Designing a minibinder against acyl carrier protein

Target, acyl carrier protein from Alphaproteobacteria: MSSAVDNDLAEIVGLILGREIAPGADLVREDTPGWDSLKNLEIIFAVESAFAVSFTPDEMAAIRSLADIRAKLSPPDAS

Starting binder, 81 residues: MSPKERILVAFRREFRRFLERLGEYEDNPDFNIVAYLIKRIYQDAVRRVNKAKDEEEAEAIVEAAVRMMERLLEEFEREIQ

Predicted structure:
């Protein structure tokens, strides 16, 4: 489960940011050149589409890294 | 490329331009809710275009959605001025 999500997330974010991202790697927005407000929205919306999830405005405000996105894609109770 | 696909490609480009314009206000406490609402308008319009019976209906749906996004963003900008 995590490797498939990690692969898809890396592809999505890599295309949007224009750089290669290793599956499972973390990227913190504050430390990532090019991850501006537009790219942030594009990443969030592309993730919603690719994984059939929905972020509320509060959840969107809390996204600061790929780890934060990944946490929304891997709920604690995965039954 | 079908006429409907061409309409959707152009619509995605317009959607991106609204997000770019909104991006100037990332510090505003309502930034994420406005982005969410613009995305909702876009997603609803895309679903309706996919169900449209012809090109004329699809174009009308997109035109209405773009006007809704423009009005929303203009109102937001007016409130923060």

The site was largely helical, with a nonpolar surface formed by target Leu38, Leu41, Phe45, Pro57, Met60 and Ala61, and charges supplied by Arg29, Lys39, Glu42 and Glu48. The binder met it with helices 1 and 2 and the loop between them. All structures and binding outcomes described here were computed, and none was measured. Each variant was made from and compared with the baseline, the best design so far, which at first was the starting binder.

1. The variant p.Arg16His + p.Leu19Lys altered helix 1. Binder Arg16 had touched target Leu38 and formed a salt bridge with Glu42, while Leu19 had rested on target Leu41 and Phe45. It was predicted to bind far worse. His16 made a hydrogen bond in place of the bridge, and Lys19 kept the leucine's partners, probably at the cost of bringing a charge onto nonpolar surface.

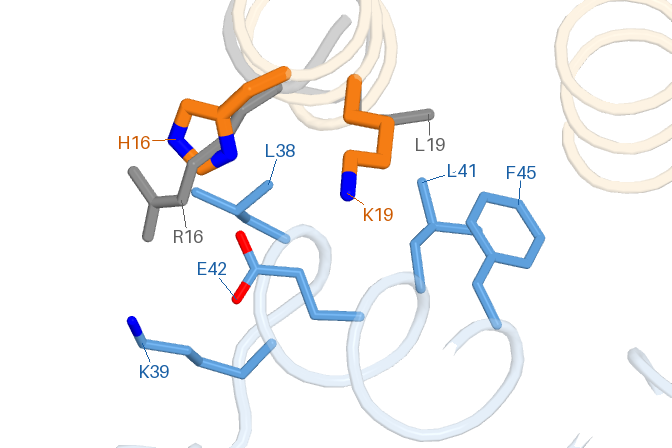
Binder p.Arg16His + p.Leu19Lys near target Leu38, Leu41, Glu42 and Phe45, with old side chains gray, new ones orange and target residues blue. Each close-up shows one of several predicted models, with close polar atoms joined by dashes; the text goes by what most predictions agree on, which may be fewer bonds.

2. In helix 2, p.Ala35Val + p.Tyr36Trp + p.Lys39Phe replaced residues lying against target Leu41, Pro57 and Phe45, respectively; the lysine had also paired with target Glu48. The variant scored far below the baseline. Val35 and Trp36 both reached more of the target, including Met60, and binder Arg40 took over the bridge to Glu48. The added contacts may not have made up for crowding or for the missing lysine.

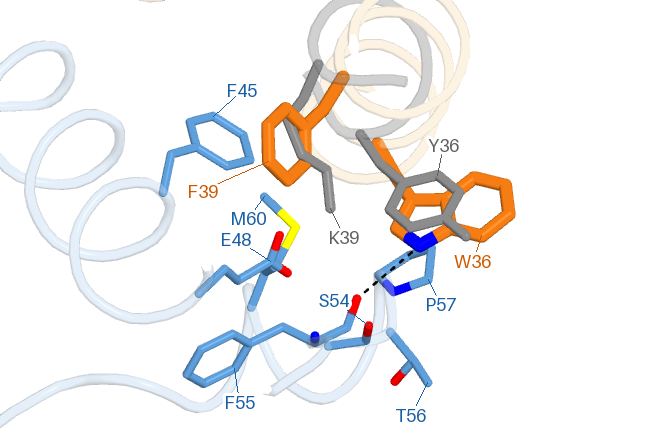
Binder p.Tyr36Trp + p.Lys39Phe beside target Phe45, Glu48, Pro57 and Met60.

3. With p.Phe15Met + p.Lys39Tyr, two binder neighbors of target Phe45 changed, one of them the partner of target Glu48. Predicted binding was much worse. Met15 made no lasting contact, Tyr39 touched Phe45 without a salt bridge, and the backbone hydrogen bond between binder Gly23 and target Ser37 disappeared. Lost aromatic packing and lost charge pairing could both have contributed.

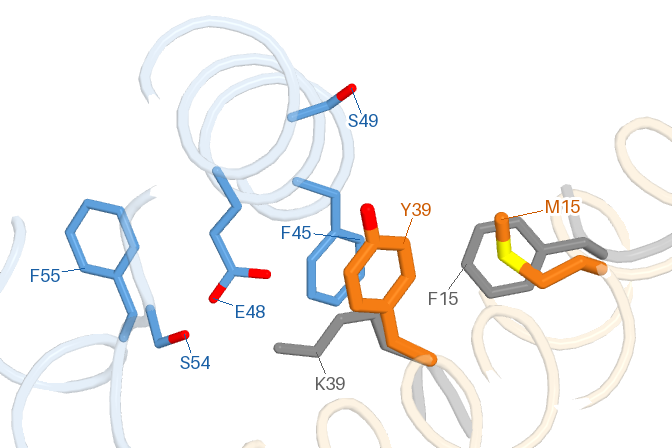
Binder p.Phe15Met + p.Lys39Tyr with target Phe45 and Glu48.

4. The replacements p.Glu20Lys + p.Glu26Leu exchanged two binder acids. Glu20 had touched target Leu38, and Glu26, in the loop, had lain against target Ser37 while pairing with Arg29. This variant fell far below the baseline and could not be placed reliably on the target. Leucine cannot form a salt bridge, which offered one possible reason.

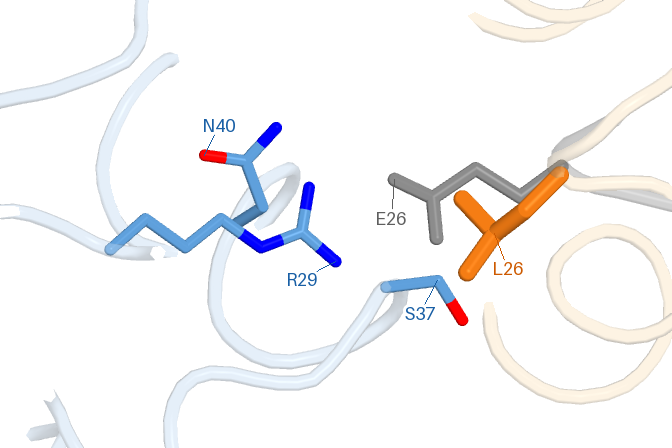
Binder p.Glu26Leu, overlaid on the baseline pose, near target Arg29 and Ser37.

5. In p.Glu20Asp + p.Leu22Ile, binder Glu20 had contacted target Leu38, whereas Leu22 had no regular partner. The variant was predicted to bind far worse. Asp20 still met Leu38 and Ile22 gained target Leu41, so the contacts did not explain the drop. Both new residues generally favor helices less than the old ones, which may have mattered.

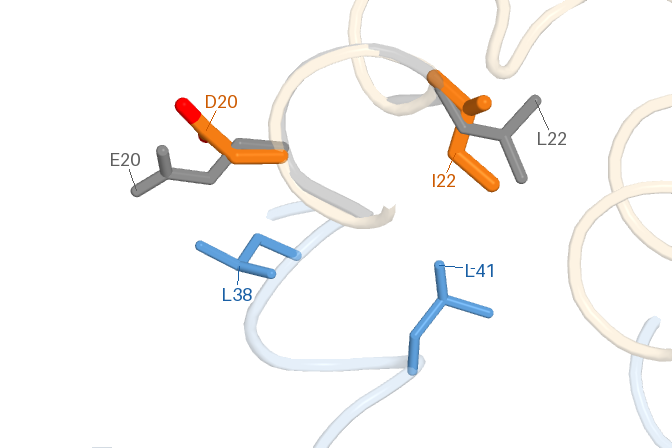
Binder p.Glu20Asp + p.Leu22Ile beside target Leu38 and Leu41.

6. Next, p.Glu26Ser + p.Lys39Phe replaced the binder's salt-bridge partners for target Arg29 and Glu48. The design scored well below the baseline, with no dependable bound arrangement. Neither new side chain was charged, so the binder had plausibly lost an anchor in both the loop and helix 2.

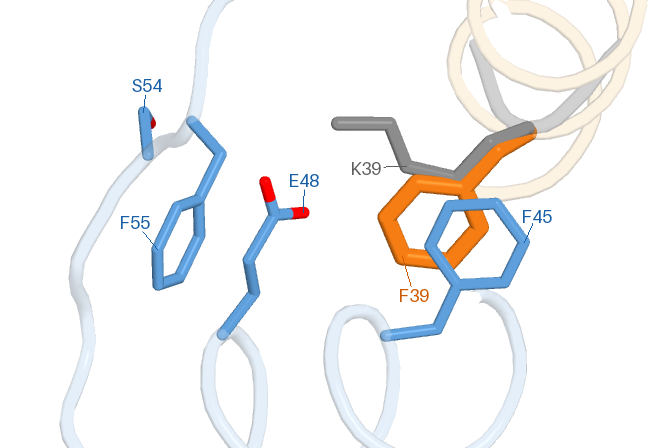
Binder p.Lys39Phe near target Phe45 and Glu48.

7. The variant p.Glu20Asp + p.Glu26Asp shortened two binder acids, the first beside target Leu38 and the second beside target Arg29 and Ser37. It was predicted to bind much worse. Asp20 only grazed Leu38, and Asp26 hydrogen-bonded to Ser37 but did not bridge to Arg29. Binder Leu19 also lost target Leu41, and Gly23 lost its hydrogen bond. Reach apparently mattered as well as charge.

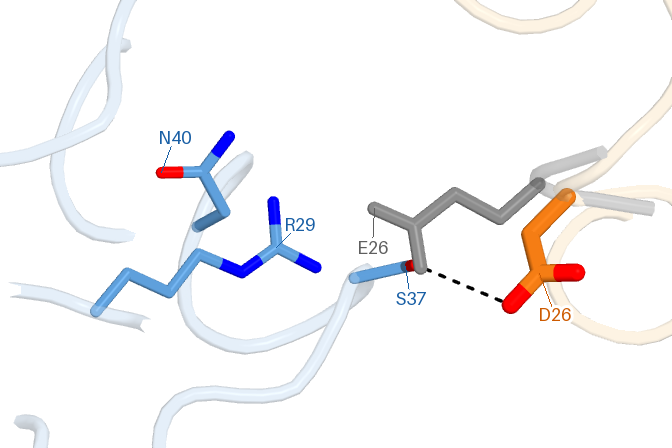
Binder p.Glu26Asp with target Arg29, Ser37 and Asn40.

8. In p.Glu26Leu + p.Tyr36Met, the loop partner of target Arg29 changed along with the tyrosine resting on target Pro57. The result lay far below the baseline, and the modelled complex was too uncertain to interpret. Loss of the Arg29 bridge was again a candidate cause, though removing the ring from Pro57 could also have hurt.

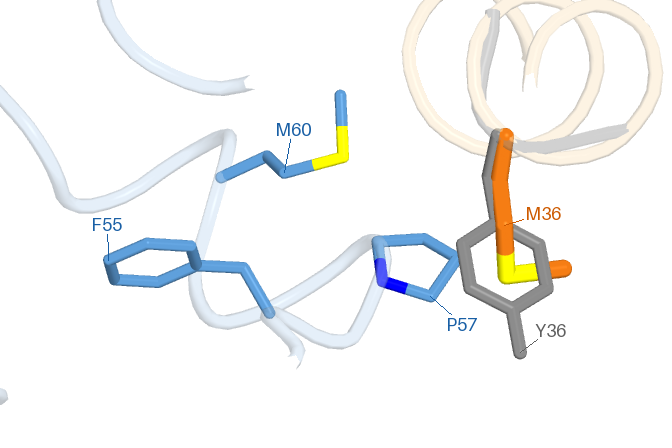
Binder p.Tyr36Met, superimposed on the baseline pose, near target Phe55, Pro57 and Met60.

9. The pair p.Glu20Ile + p.Gln43Arg changed binder Glu20, which lay against target Leu38, and Gln43, which only brushed target Glu48. The variant was predicted to bind better and became the baseline. Ile20 kept the Leu38 contact with a nonpolar side chain. Arg43 formed a salt bridge with Glu48 and hydrogen bonds to target Ser49 and the backbone of Phe45. Either the closer chemical match to leucine or the new polar network could have produced the gain.

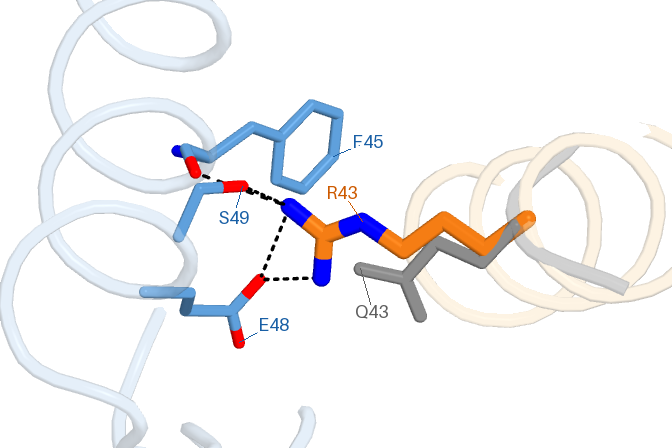
Binder p.Gln43Arg with target Phe45, Glu48 and Ser49.

10. Early in helix 2, p.Phe31His + p.Ile33Val replaced the binder residues touching target Leu41 and Pro57, respectively. It scored far below the new baseline. Both contacts persisted, although binder Asn32 lost target Ala61. A more polar ring and a shorter branch may have covered the nonpolar surface less well, but the contacts explained little of so large a drop.

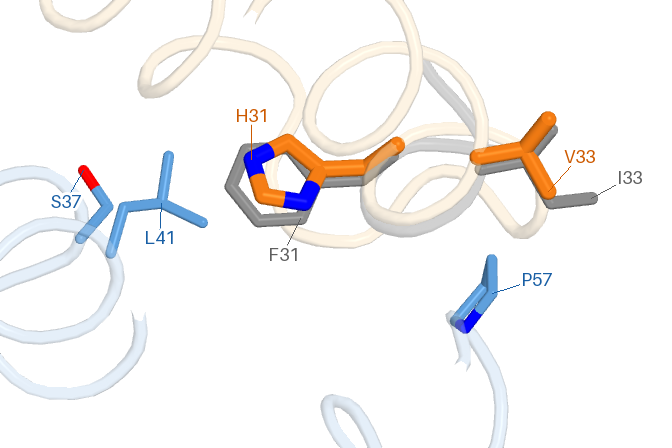
Binder p.Phe31His + p.Ile33Val beside target Leu41 and Pro57.

11. The next variant was p.Asn32Lys + p.Lys39Arg + p.Glu55Pro. Binder Asn32 had touched target Pro57, Met60 and Ala61, binder Lys39 had met Phe45 and Glu48, and Glu55 in helix 3 had no stable target contact. Predicted binding was far worse, and no trustworthy pose emerged. A charge on the nonpolar patch, a reshaped partner for Glu48 and a proline in a helix were all possible causes.

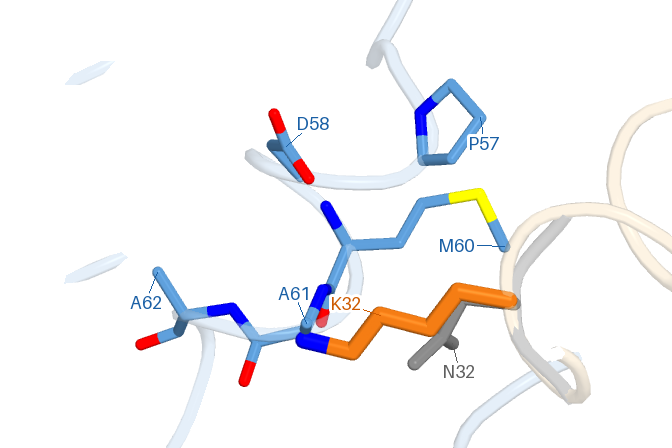
Binder p.Asn32Lys, laid over the baseline pose, near target Pro57, Met60 and Ala61.

12. With p.Asn32Val + p.Lys39Tyr + p.Arg43His, the binder residue over target Pro57, Met60 and Ala61 changed together with both partners of target Glu48. The variant scored far below the baseline, and its placement was unresolved. Tyrosine and histidine are mostly uncharged at neutral pH, so Glu48 was probably left without a countercharge.

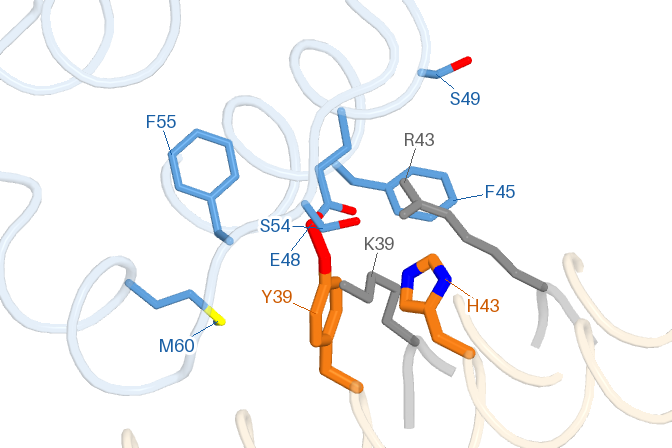
Binder p.Lys39Tyr + p.Arg43His with target Phe45, Glu48 and Ser49.

13. In p.Asn32Phe + p.Arg40Gln + p.Ile80Val, only the asparagine had made steady contact, with target Pro57, Met60 and Ala61. This variant scored above the baseline, and all three replacements were carried forward. Phe32 kept those partners and also reached target Leu41, while Gln40 and Val80 stayed out of the interface. A large ring spanning the nonpolar patch was the likeliest explanation, although it was not tested alone.

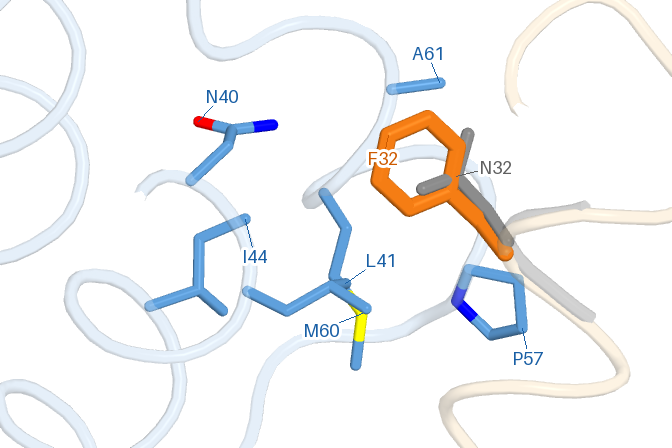
Binder p.Asn32Phe among target Leu41, Pro57, Met60 and Ala61.

14. The pair p.Leu19Thr + p.Lys39Met replaced a leucine that by now touched target Leu38, Leu41 and Phe45, and the lysine paired with target Glu48. It was predicted to bind much worse. Thr19 lost Leu38, and Met39 kept only Phe45. Binder Phe32 and Ala35 lost Leu41, although Leu22 and Arg43 found new contacts. Thinner nonpolar packing and the missing bridge probably outweighed those gains.

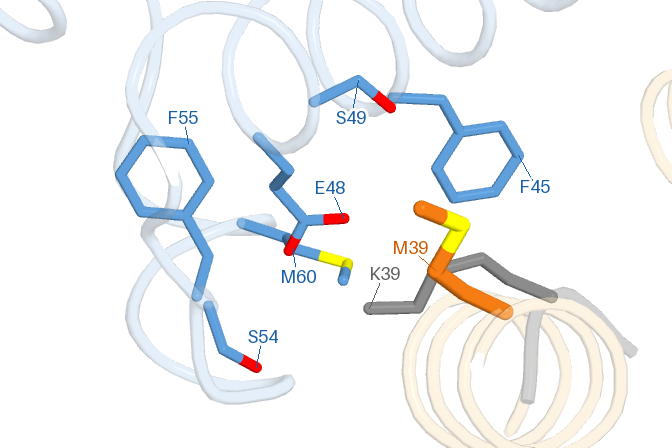
Binder p.Lys39Met near target Phe45 and Glu48.

15. The variant p.Glu26Arg + p.Phe32Leu + p.Arg43His changed the binder's partner for target Arg29, its ring between target Leu41 and Met60, and one partner of target Glu48. It came out far below the baseline, without a reliable bound structure. Arg26 would be expected to repel Arg29, and the other replacements may have weakened packing and charge pairing.

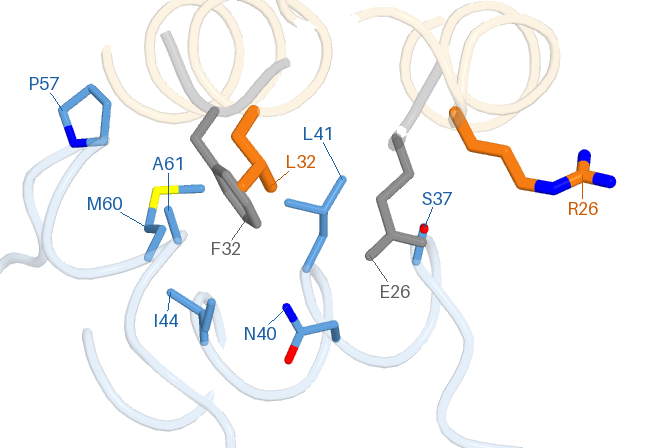
Binder p.Glu26Arg + p.Phe32Leu with target Ser37, Leu41, Pro57 and Met60.

16. In p.Leu19Phe + p.Glu26Arg + p.Lys39Arg, the old leucine had covered target Leu38, Leu41 and Phe45, and the charged residues had paired with target Arg29 and Glu48. Binding was predicted to be far worse, and the binder's position remained uncertain. Repulsion from Arg29 was again plausible, as was a poor fit of the larger side chains at binder positions 19 and 39.

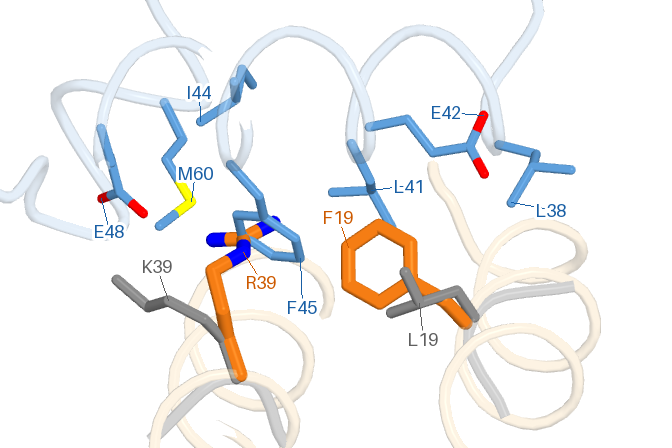
Binder p.Leu19Phe + p.Lys39Arg, overlaid on the baseline pose, near target Leu38, Leu41, Phe45 and Glu48.

17. The replacements p.Gly23Val + p.Lys53Asn changed the glycine that made a backbone hydrogen bond with target Ser37 and a loop lysine with no lasting target contact. The variant scored about level with the baseline and was not kept. Val23 lay against target Ser37 and Leu38, and binder Glu26 now hydrogen-bonded to Ser37. However, the backbone bond was gone, binder Arg16 lost Leu38, and Arg43 lost its bond to target Ser49. Gains and losses seemed to cancel.

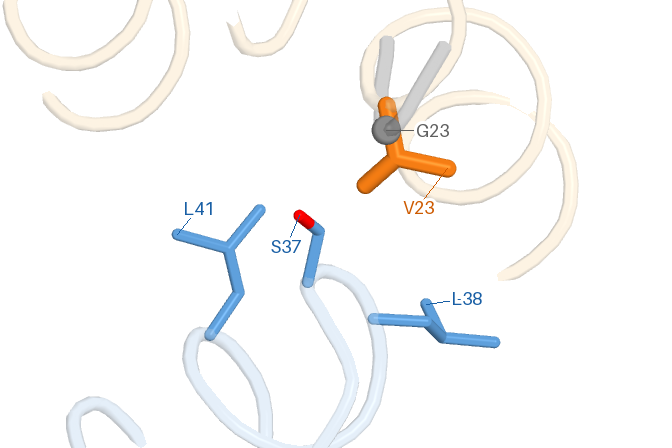
Binder p.Gly23Val beside target Ser37, Leu38 and Leu41.

The best design was variant 13, which carried p.Glu20Ile + p.Asn32Phe + p.Arg40Gln + p.Gln43Arg + p.Ile80Val. It was predicted to bind better than the starting binder, with a confidently modelled interface.

Final binder: MSPKERILVAFRREFRRFLIRLGEYEDNPDFFIVAYLIKQIYRDAVRRVNKAKDEEEAEAIVEAAVRMMERLLEEFEREVQ

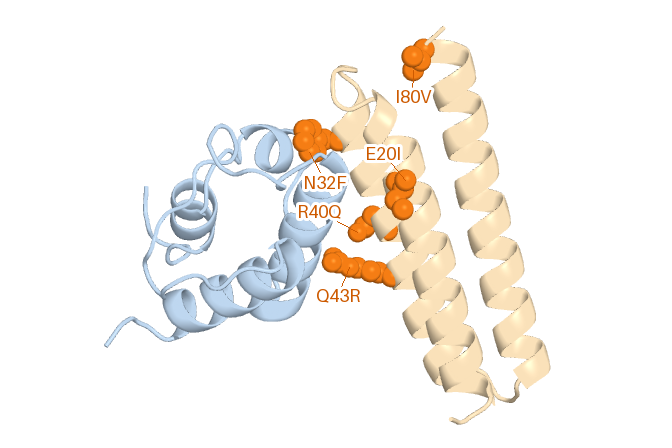
The whole final complex, with the target pale blue, the binder pale orange and side chains that differ from the start as orange spheres.

The predictions favored a binder that covered the target's nonpolar surface with aliphatic and aromatic side chains. On helix 1, Phe15, Leu19 and Ile20 together covered target Leu38, Leu41 and Phe45. On helix 2, Phe31, Phe32, Ile33, Ala35 and Tyr36 covered target Leu41, Pro57, Met60 and Ala61. Around this core, the predictions favored long side chains of complementary charge: binder Arg16 for target Glu42, Glu26 for target Arg29, and both Lys39 and Arg43 for target Glu48.

They disfavored variants that put polar residues at binder positions 19 or 31, or that shortened, neutralized or reversed the acid at 26. Every variant replacing binder Lys39 scored far lower, even with arginine, and extra contacts alone did not ensure better predicted binding. Because replacements always came in groups, each preference at a single position remained an inference.